# Interface edits in an antibody Fv directed at a bacterial ABM domain

The starting design was an antibody Fv modelled against a bacterial ABM domain-containing protein. All structures and binding effects described here were computed, not measured.

Target sequence: MSIGRVTVLEFQSPEDVDAAEAYYEKIRDQAFPTLELVLNIRTGPTSLMSIATYPSYDAAARNLPARQVFQKEVRARVTDTFYHEGDITYFFQNAVPVVEKERQP

Starting design: VH: QVQLKQSDAELVKPGASVKISCKASGYKIEDSNVHWVKQKPEQGLDWIGYIQAMEDDTKYNEKFKDKVTLTADKSSSTASMHLNSLTSEDSAVYFCKRSVLHLDYWGQGTTLTVSS VL: DILMTQSHKFMSTSVGDRVSITCKASQDILSNLAWYQQKPGRSPKVLIYSASNRATGVPDRFTGSGSGTDFTLTISNVQSEDLTDYFCQQKFNSPRTFGVGTKLELK

Predicted starting complex, target first:
């Protein structure tokens, strides 16, 4: 049963958010081999919510050393953090790419 | 409901050590940074530092790094601040606090009195 | 360390008035500023985060403005419960630092 990790990071500046995401993209595949999906949401100019999914709590826990390395690398940019893990009880993703829908009058 | 409940006021002698605790309810203590703040009588607020237990990280204001040690116990959902080598300058009200999505939660404060 | 200066330790006002409390940072902190209210014997309560956003449950009469180094908390239609202490805090870097506070008193 897949689980989700919710991370909220507060940053010094919008550029620091961009830098943290660029660094994550650079290391993601090597550092987080058990990652299934990650979705980042800008919850403000300097605020980021990240939702990452893993096959199990154990699979997520195996990435702890890599998460600590990531945290150290971005530490100077980050001003506050929040983390939470939980069961994924509903998931849907279209098999075909979503096309923007026109607003109907 | 998220609450941070701090330990009772302390009266201690110079040179002693003390532990001030902050028990979280309504959430897991390791889910966010626990910040500590000092407020002296008639004076402003000083940020002491934070502990983040999920990823095993701490940050200290350099002013306090030799005075203070921050710890957290996940099983009891309690963050603690240890102050050593107490002097009268350590007499203050100490607060713990956390934030998530700009929601700010403060403990009620713990008064420390260092008196000879 | 970033020094946060509140130029007035005390300010006098009347119920129903509009008052502005100022805070100046010793360097550019962008919008990384919070405003707190503290009543005697109580813990601080956040009013404004990120310079201009009201925290949940904070009345519309409280507004925050400014960026960079100069910040203002404005209280319109002052109520008797507003006659207390106000602090700014920068969250830009470590150590996080506070202004010494401004006490709002009845004229």
């Amino acid at each position: 049963m897949s689980i989700g990790r919710v991370t909220v990071l507060e940053f010094q500046s919008p550029e620091d958010v961009d830098a943290a995401e660029a660094y994550y993209e650079k290391i993601r595949d090597q550092a987080f081999p058990t990652l299934e999906l990650v979705l980042n949401i800008r919850t403000g100019p300097t605020s980021l919510m990240s939702i990452a999914t893993y096959p199990s709590y154990d699979a997520a826990a195996r990435n702890l050393p890599a998460r600590q390395v990531f945290q150290k690398e971005v530490r100077a940019r980050v001003t506050d953090t929040f983390y939470h893990e939980g069961d994924i009880t509903y998931f849907f993703q279209n098999a075909v790419p979503v096309v923007e829908k026109e607003r109907q009058p | 409901q998220v609450q941070l409940k701090q330990s009772d006021a302390e009266l201690v002698k110079p040179g002693a050590s003390v532990k001030i605790s902050c028990k979280a309810s309504g959430y897991k203590i390791e889910d966010s940074n626990v910040h500590w703040v000092k407020q002296k009588p008639e004076q402003g607020l000083d940020w002491i530092g934070y502990i983040q237990a999920m990823e095993d990280d701490t940050k200290y204001n350099e002013k306090f790094k030799d005075k203070v040690t921050l710890t957290a116990d996940k099983s009891s959902s309690t963050a603690s601040m240890h102050l050593n080598s107490l002097t009268s300058e350590d007499s203050a009200v100490y607060f713990c606090k956390r934030s998530v999505l700009h929601l700010d939660y403060w403990g009620q404060g713990t008064t420390l009195t260092v008196s000879s | 360390d970033i020094l946060m200066t509140q130029s007035h330790k005390f300010m006098s006002t009347s119920v129903g008035d509009r008052v502005s409390i100022t805070c100046k940072a010793s360097q550019d902190i962008l919008s990384n500023l919070a405003w707190y209210q503290q009543k005697p014997g109580r813990s601080p309560k956040v009013l404004i985060y990120s310079a201009s956003n009201r925290a949940t449950g904070v009345p519309d009469r409280f507004t925050g403005s400014g960026s960079g180094t100069d910040f203002t908390l404005t209280i319109s239609n002052v109520q008797s419960e507003d006659l207390t202490d106000y602090f700014c805090q920068q969250k830009f870097n470590s150590p996080r630092t506070f202004g010494v506070g401004t006490k709002l008193e009845l004229k």

Residues are numbered sequentially along each chain. Heavy-chain Asp31 and Asn33 made backbone hydrogen bonds to the target strand spanning Thr79 to Glu85. Heavy-chain Glu55 and Asp57, in CDR-H2, formed salt bridges with target arginines, while CDR-H3 lay against target Val8, Met49 and Phe82. The light chain met target Gln12, Ser13 and Thr79. In each round, a variant was compared with the best design so far, termed the reference.

## 1. Heavy-chain N33R

Heavy-chain Asn33 had hydrogen-bonded to target Asp80 and Thr81. Its replacement was predicted to be favorable, and the variant became the reference.

Arg33 bonded instead to the backbone of target Thr79. Heavy-chain His35 lost its bond to target Asp80, but heavy-chain Met54 and His102 gained bonds to target Gln68 and Glu10, respectively. The benefit may have reflected this wider adjustment as well as arginine's longer reach.

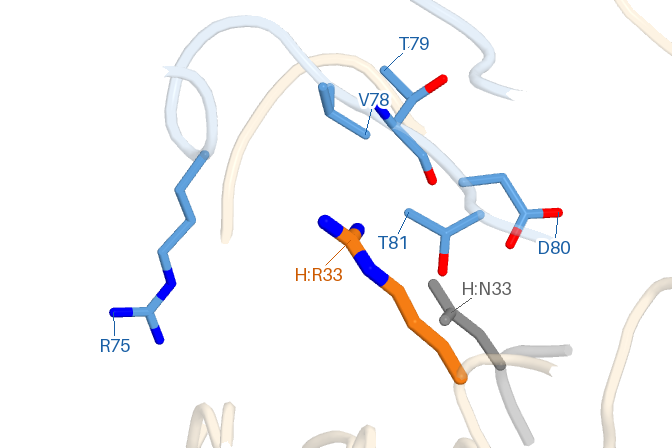
Heavy-chain N33R, with the old side chain gray, the new one orange, and target residues including Thr79, Asp80 and Thr81 blue. These views use one predicted model apiece and draw its polar contacts as dashes; the text follows the consensus of the predictions, so the two can differ.

## 2. Heavy-chain R33N/V100I and light-chain F92W/R96G

Both arginines had bonded to the backbone of target Thr79, while the valine touched target Phe82 and the phenylalanine target Gln12. Relative to the reference, the edits sharply lowered predicted affinity and were discarded.

No reliable binding geometry emerged. Removing both partners of Thr79 was a plausible cause, although the two enlarged side chains could also have interfered.

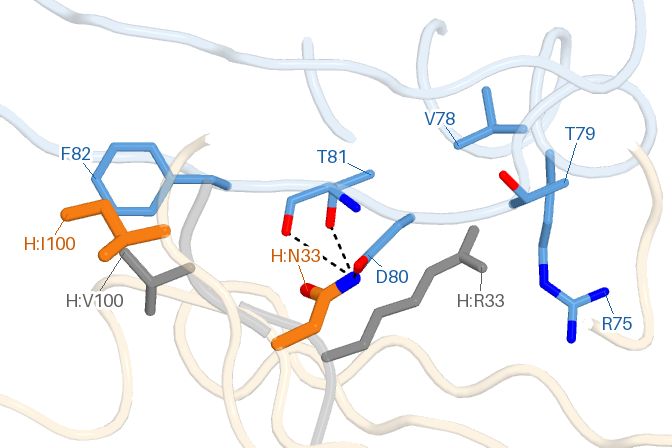
Heavy-chain R33N/V100I beside target Thr79, Asp80, Thr81 and Phe82.

## 3. Heavy-chain D31F/Y50K/D56K/H102L

Heavy-chain Asp31 had engaged target Phe82, Tyr83 and His84, and heavy-chain His102 had bonded to target Glu10. The other two residues only grazed target Arg75 and Gln68. The computed effect on affinity was severely detrimental, so the reference stood.

The complex could not be modelled with confidence. The edits removed two hydrogen-bonding side chains and placed lysines near an arginine-bearing target helix, either of which might have been responsible.

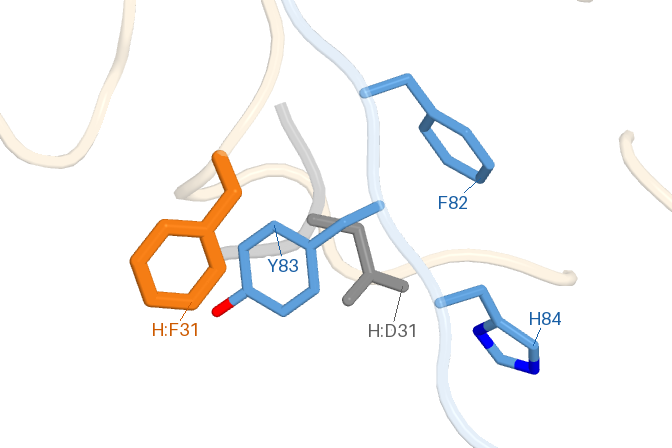
Heavy-chain D31F with target Phe82, Tyr83 and His84.

## 4. Heavy-chain D31E/M54F

Heavy-chain Asp31 had lain along target Phe82 to His84, while heavy-chain Met54 touched target Tyr83 and bonded through its backbone to Gln68. With these edits, modelled binding appeared enhanced, and both were carried forward.

Glu31 kept the aspartate's hydrogen bonds and added packing against target His84. Phe54 rested against target Leu64, Arg67 and Tyr83, suggesting that a ring suited the space between helix and strand. The two contributions were not separated.

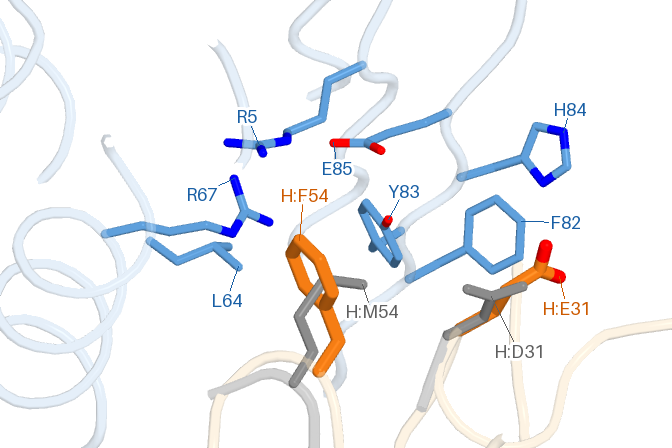
Heavy-chain D31E/M54F among target Leu64, Arg67, Phe82, Tyr83 and His84.

## 5. Light-chain N32H

Light-chain Asn32 had hydrogen-bonded to the backbone of target Gln12. The prediction for histidine was favorable, and it joined the reference.

His32 bonded to the backbones of both target Phe11 and Gln12 and packed against the latter. Heavy-chain Arg33 also gained contact with target Asp80. The imidazole probably helped by combining polar atoms with a flat packing surface.

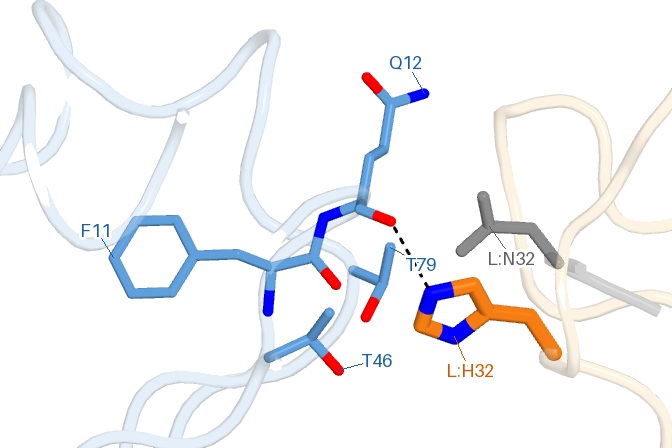
Light-chain N32H near target Phe11, Gln12, Thr46 and Thr79.

## 6. Heavy-chain L101W and light-chain F92Y/S94D

Heavy-chain Leu101 had touched target Val8 and light-chain Phe92 target Gln12, whereas light-chain Ser94 had no lasting contact. The edits kept predicted affinity near the reference level and were not retained.

Trp101 additionally reached target Thr43 and Met49, Tyr92 preserved the existing contacts, and Asp94 remained unengaged. Light-chain Asn93 gained a bond to target Gln12. The contacts did not explain why this larger footprint brought no advantage.

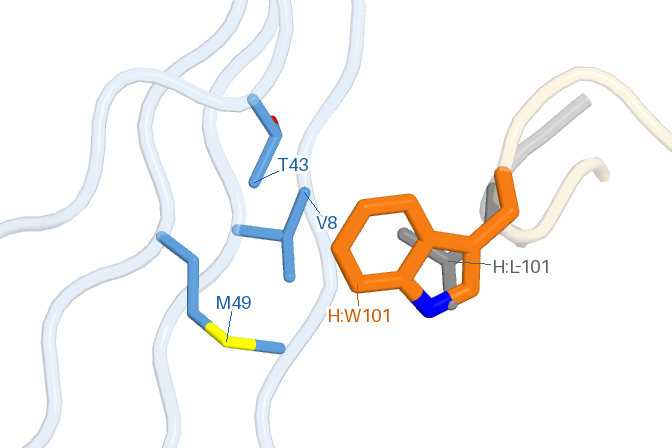
Heavy-chain L101W with target Val8, Thr43 and Met49.

## 7. Heavy-chain E31A/Y50K/D57G and light-chain F92Y

Heavy-chain Glu31 had engaged target Phe82 to His84, and heavy-chain Asp57 had formed a salt bridge with target Arg75, which heavy-chain Tyr50 brushed. Light-chain Phe92 had contacted target Gln12. The expected effect on affinity was strongly detrimental, and the edits were dropped.

The variant had no dependable placement. Losing two carboxylates while adding a lysine near Arg75 plausibly spoiled the polar complementarity. Y50K also featured in round 3 but was never tested alone.

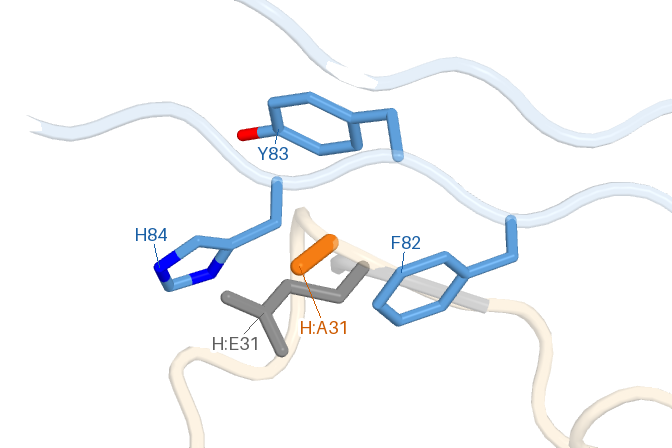
Heavy-chain E31A, superimposed on the earlier design's pose, with target Phe82, Tyr83 and His84.

## 8. Heavy-chain Q52R/S99R/V100W

Heavy-chain Gln52 had skimmed target Thr81 and Tyr83, and heavy-chain Ser99 target Asp80, while heavy-chain Val100 rested on target Phe82. With these edits, predicted binding appeared greatly diminished, leaving the reference unchanged.

New contacts could not be assigned reliably. Three larger side chains may have crowded the target strand and disturbed its backbone pairing with CDR-H1.

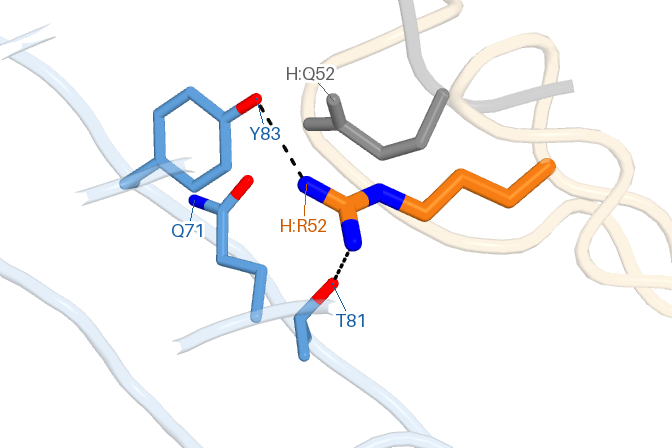
Heavy-chain Q52R near target Gln71, Thr81 and Tyr83.

## 9. Heavy-chain S99T/L101W and light-chain F92Y

The serine had made marginal contact with target Asp80, the leucine had touched target Val8, and the phenylalanine target Gln12. The combination was computed to be favorable and became the reference.

Heavy-chain Trp101 now lay against target Val6 and Phe82, and heavy-chain Tyr27 gained contact with target Phe82 and His84. Heavy-chain Thr99 remained peripheral, and light-chain Tyr92 still engaged target Gln12. Two edits were shared with round 6, so the difference lay in adding S99T or omitting S94D. The branched threonine may have reshaped CDR-H3 and redirected the indole.

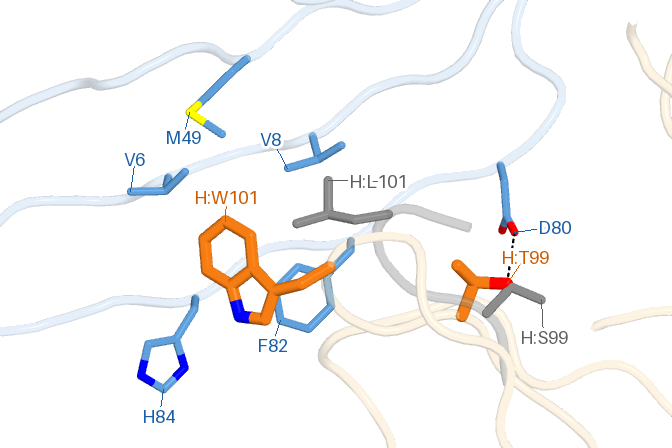
Heavy-chain S99T/L101W among target Val6, Val8, Asp80, Phe82 and His84.

## 10. Light-chain L30I

Light-chain Leu30 had rested against target Ser13. Compared with the reference, isoleucine lowered predicted affinity and was rejected.

Ile30 kept that contact, and light-chain Asn93 gained a bond to target Gln12, so the contacts offered no explanation. Branching closer to the backbone may have suited CDR-L1 less well.

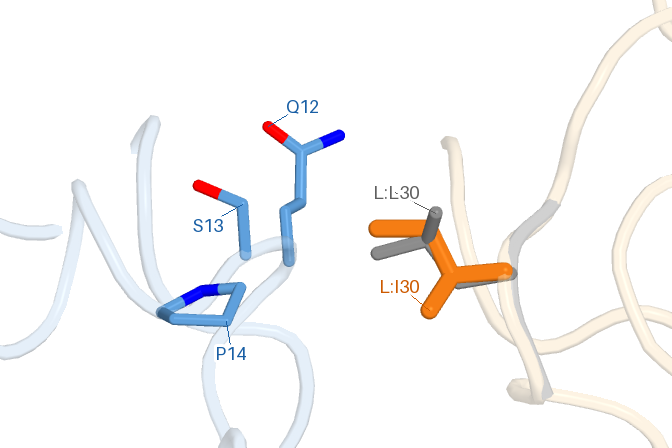
Light-chain L30I beside target Gln12, Ser13 and Pro14.

## 11. Heavy-chain S32A

Heavy-chain Ser32 had only brushed target Thr81 and Phe82. The modelled effect on affinity was detrimental, and the reference kept its serine.

Ala32 was similarly peripheral. Heavy-chain Tyr27 lost contact with target His84, although heavy-chain Glu30 and Trp101 gained packing elsewhere. The hydroxyl may have helped organize CDR-H1, but these mixed changes were inconclusive.

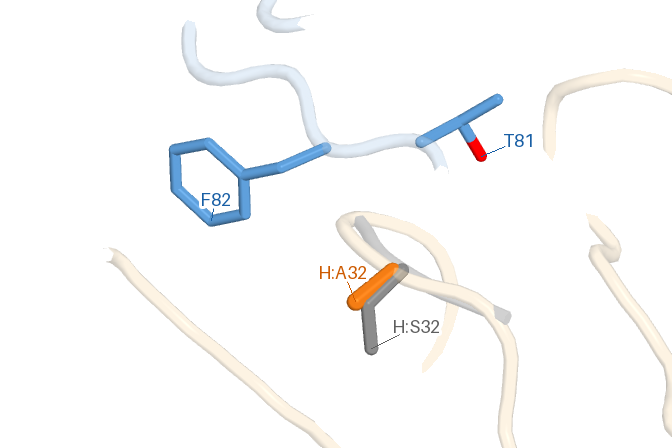
Heavy-chain S32A with target Thr81 and Phe82.

## 12. Heavy-chain D56P/V100I and light-chain L30I

The replaced residues had packed against target Gln68, Phe82 and Ser13, respectively. In the presence of these edits, computed binding appeared essentially unaffected, and the reference was kept.

Both isoleucines preserved their predecessors' contacts. Heavy-chain Pro56 made a backbone bond to target Arg75, while heavy-chain Phe54 and Thr58 lost their backbone bonds to the target. Since L30I alone had been unfavorable, the heavy-chain pair may have offset its cost.

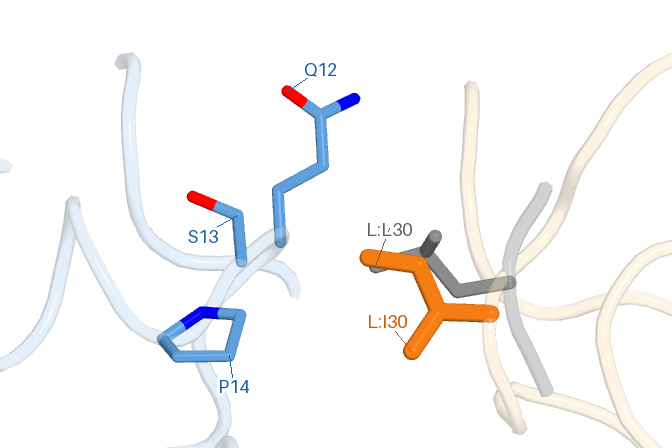
The light-chain L30I edit of this variant, with target Gln12, Ser13 and Pro14.

## 13. Heavy-chain T58I

Heavy-chain Thr58 had bonded to target Arg75 through its backbone. The edit was predicted to be unfavorable and was set aside.

Ile58 retained that bond, but heavy-chain Tyr27 lost its packing against target Phe82 and His84, as did heavy-chain Phe54 against target Arg5. A small shift across the interface may have cost more than new contacts with target Met49 and Tyr83 returned.

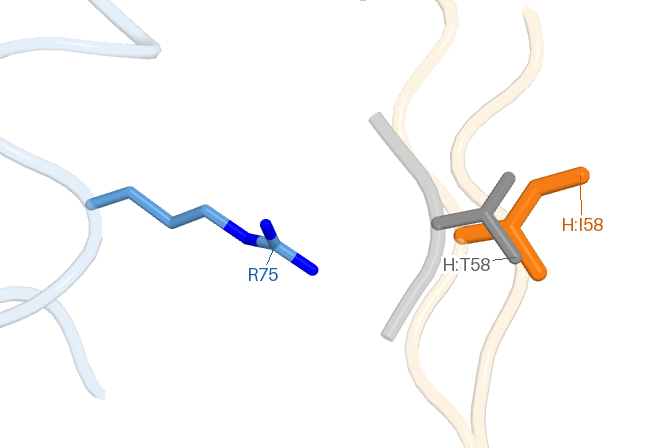
Heavy-chain T58I beside target Arg75.

## 14. Heavy-chain R33L/H102N

Heavy-chain Arg33 had engaged target Thr79 and Asp80, and heavy-chain His102 had bonded to target Glu10. Against the reference, the pair greatly reduced predicted affinity and was not adopted.

Leu33 touched target Asp80 and Thr81 but offered no side-chain hydrogen bond, and Asn102 made no persistent contact. Heavy-chain Tyr27 and Phe54 again lost packing. Removing two polar links probably mattered, although their shares were unresolved.

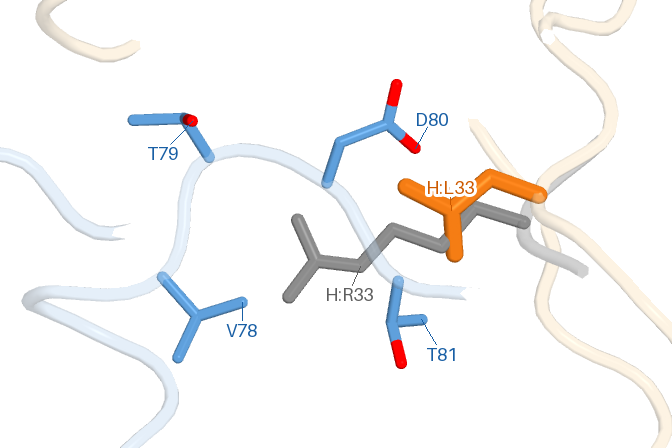
Heavy-chain R33L along target Val78, Thr79, Asp80 and Thr81.

## 15. Heavy-chain S32A/E55Y/T58I/D104E

Heavy-chain Glu55 had formed a salt bridge with target Arg67 and touched Gln71. The serine had grazed target Thr81 and Phe82, the threonine backbone had bonded to target Arg75, and the aspartate lacked stable contact. The predicted effect on affinity was beneficial, and all four edits were retained.

Tyr55 hydrogen-bonded to target Arg5 and lay across Arg67, Gln68 and Gln71. Ala32 packed against target Phe82, Ile58 kept the backbone bond, and Glu104 remained unengaged. Light-chain His32 and Asn93 gained contacts with target Thr46 and Gln12, respectively. Because S32A and T58I had each been unfavorable alone, aromatic packing along the helix was a plausible explanation, but D104E or cooperation among the edits could not be excluded.

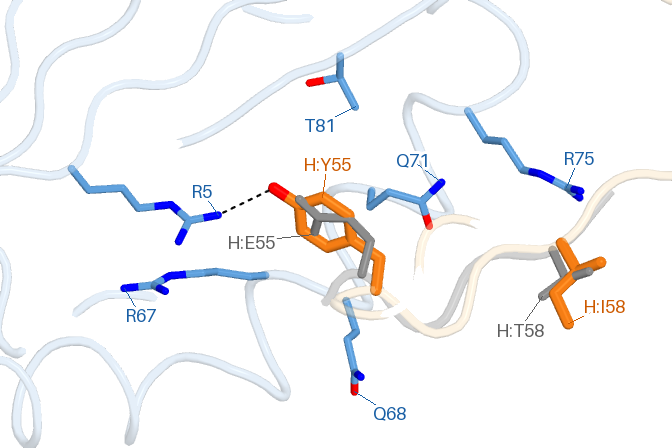
Heavy-chain E55Y/T58I among target Arg5, Arg67, Gln68, Gln71 and Arg75.

## The resulting design and the target's preferences

Round 15 gave the best design overall, predicted to bind far better than the start. It carried heavy-chain D31E/S32A/N33R/M54F/E55Y/T58I/S99T/L101W/D104E and light-chain N32H/F92Y.

Final design: VH: QVQLKQSDAELVKPGASVKISCKASGYKIEEARVHWVKQKPEQGLDWIGYIQAFYDDIKYNEKFKDKVTLTADKSSSTASMHLNSLTSEDSAVYFCKRTVWHLEYWGQGTTLTVSS VL: DILMTQSHKFMSTSVGDRVSITCKASQDILSHLAWYQQKPGRSPKVLIYSASNRATGVPDRFTGSGSGTDFTLTISNVQSEDLTDYFCQQKYNSPRTFGVGTKLELK

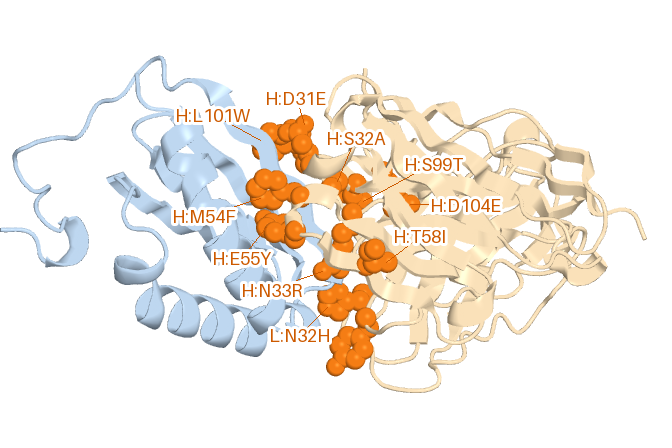
The final complex, with the target pale blue, the binder pale orange and side chains differing from the start as orange spheres.

Along the target strand from Thr79 to His84, the predictions favored long polar side chains at heavy-chain positions 31 and 33: glutamate to meet His84 and arginine to reach the Thr79 backbone, assisted by light-chain Arg96. Heavy-chain Tyr27, Val100 and Trp101 supplied hydrophobic packing around target Phe82. At the target helix, the preferred design combined aromatic heavy-chain Phe54 and Tyr55 with acidic Asp57, which paired with target Arg75. Around target Gln12, it used light-chain His32 for hydrogen bonding and an aromatic ring at light-chain position 92 for packing.

The predictions disfavored combinations that removed polar anchors (heavy-chain Glu31, Arg33, Asp57 or His102, or light-chain Arg96), added positive charge to CDR-H2, or enlarged several residues facing the strand at once. Even conservative edits at the periphery could carry a cost. Overall, they favored preserving the hydrogen bonds to the target backbone and building aromatic packing around them.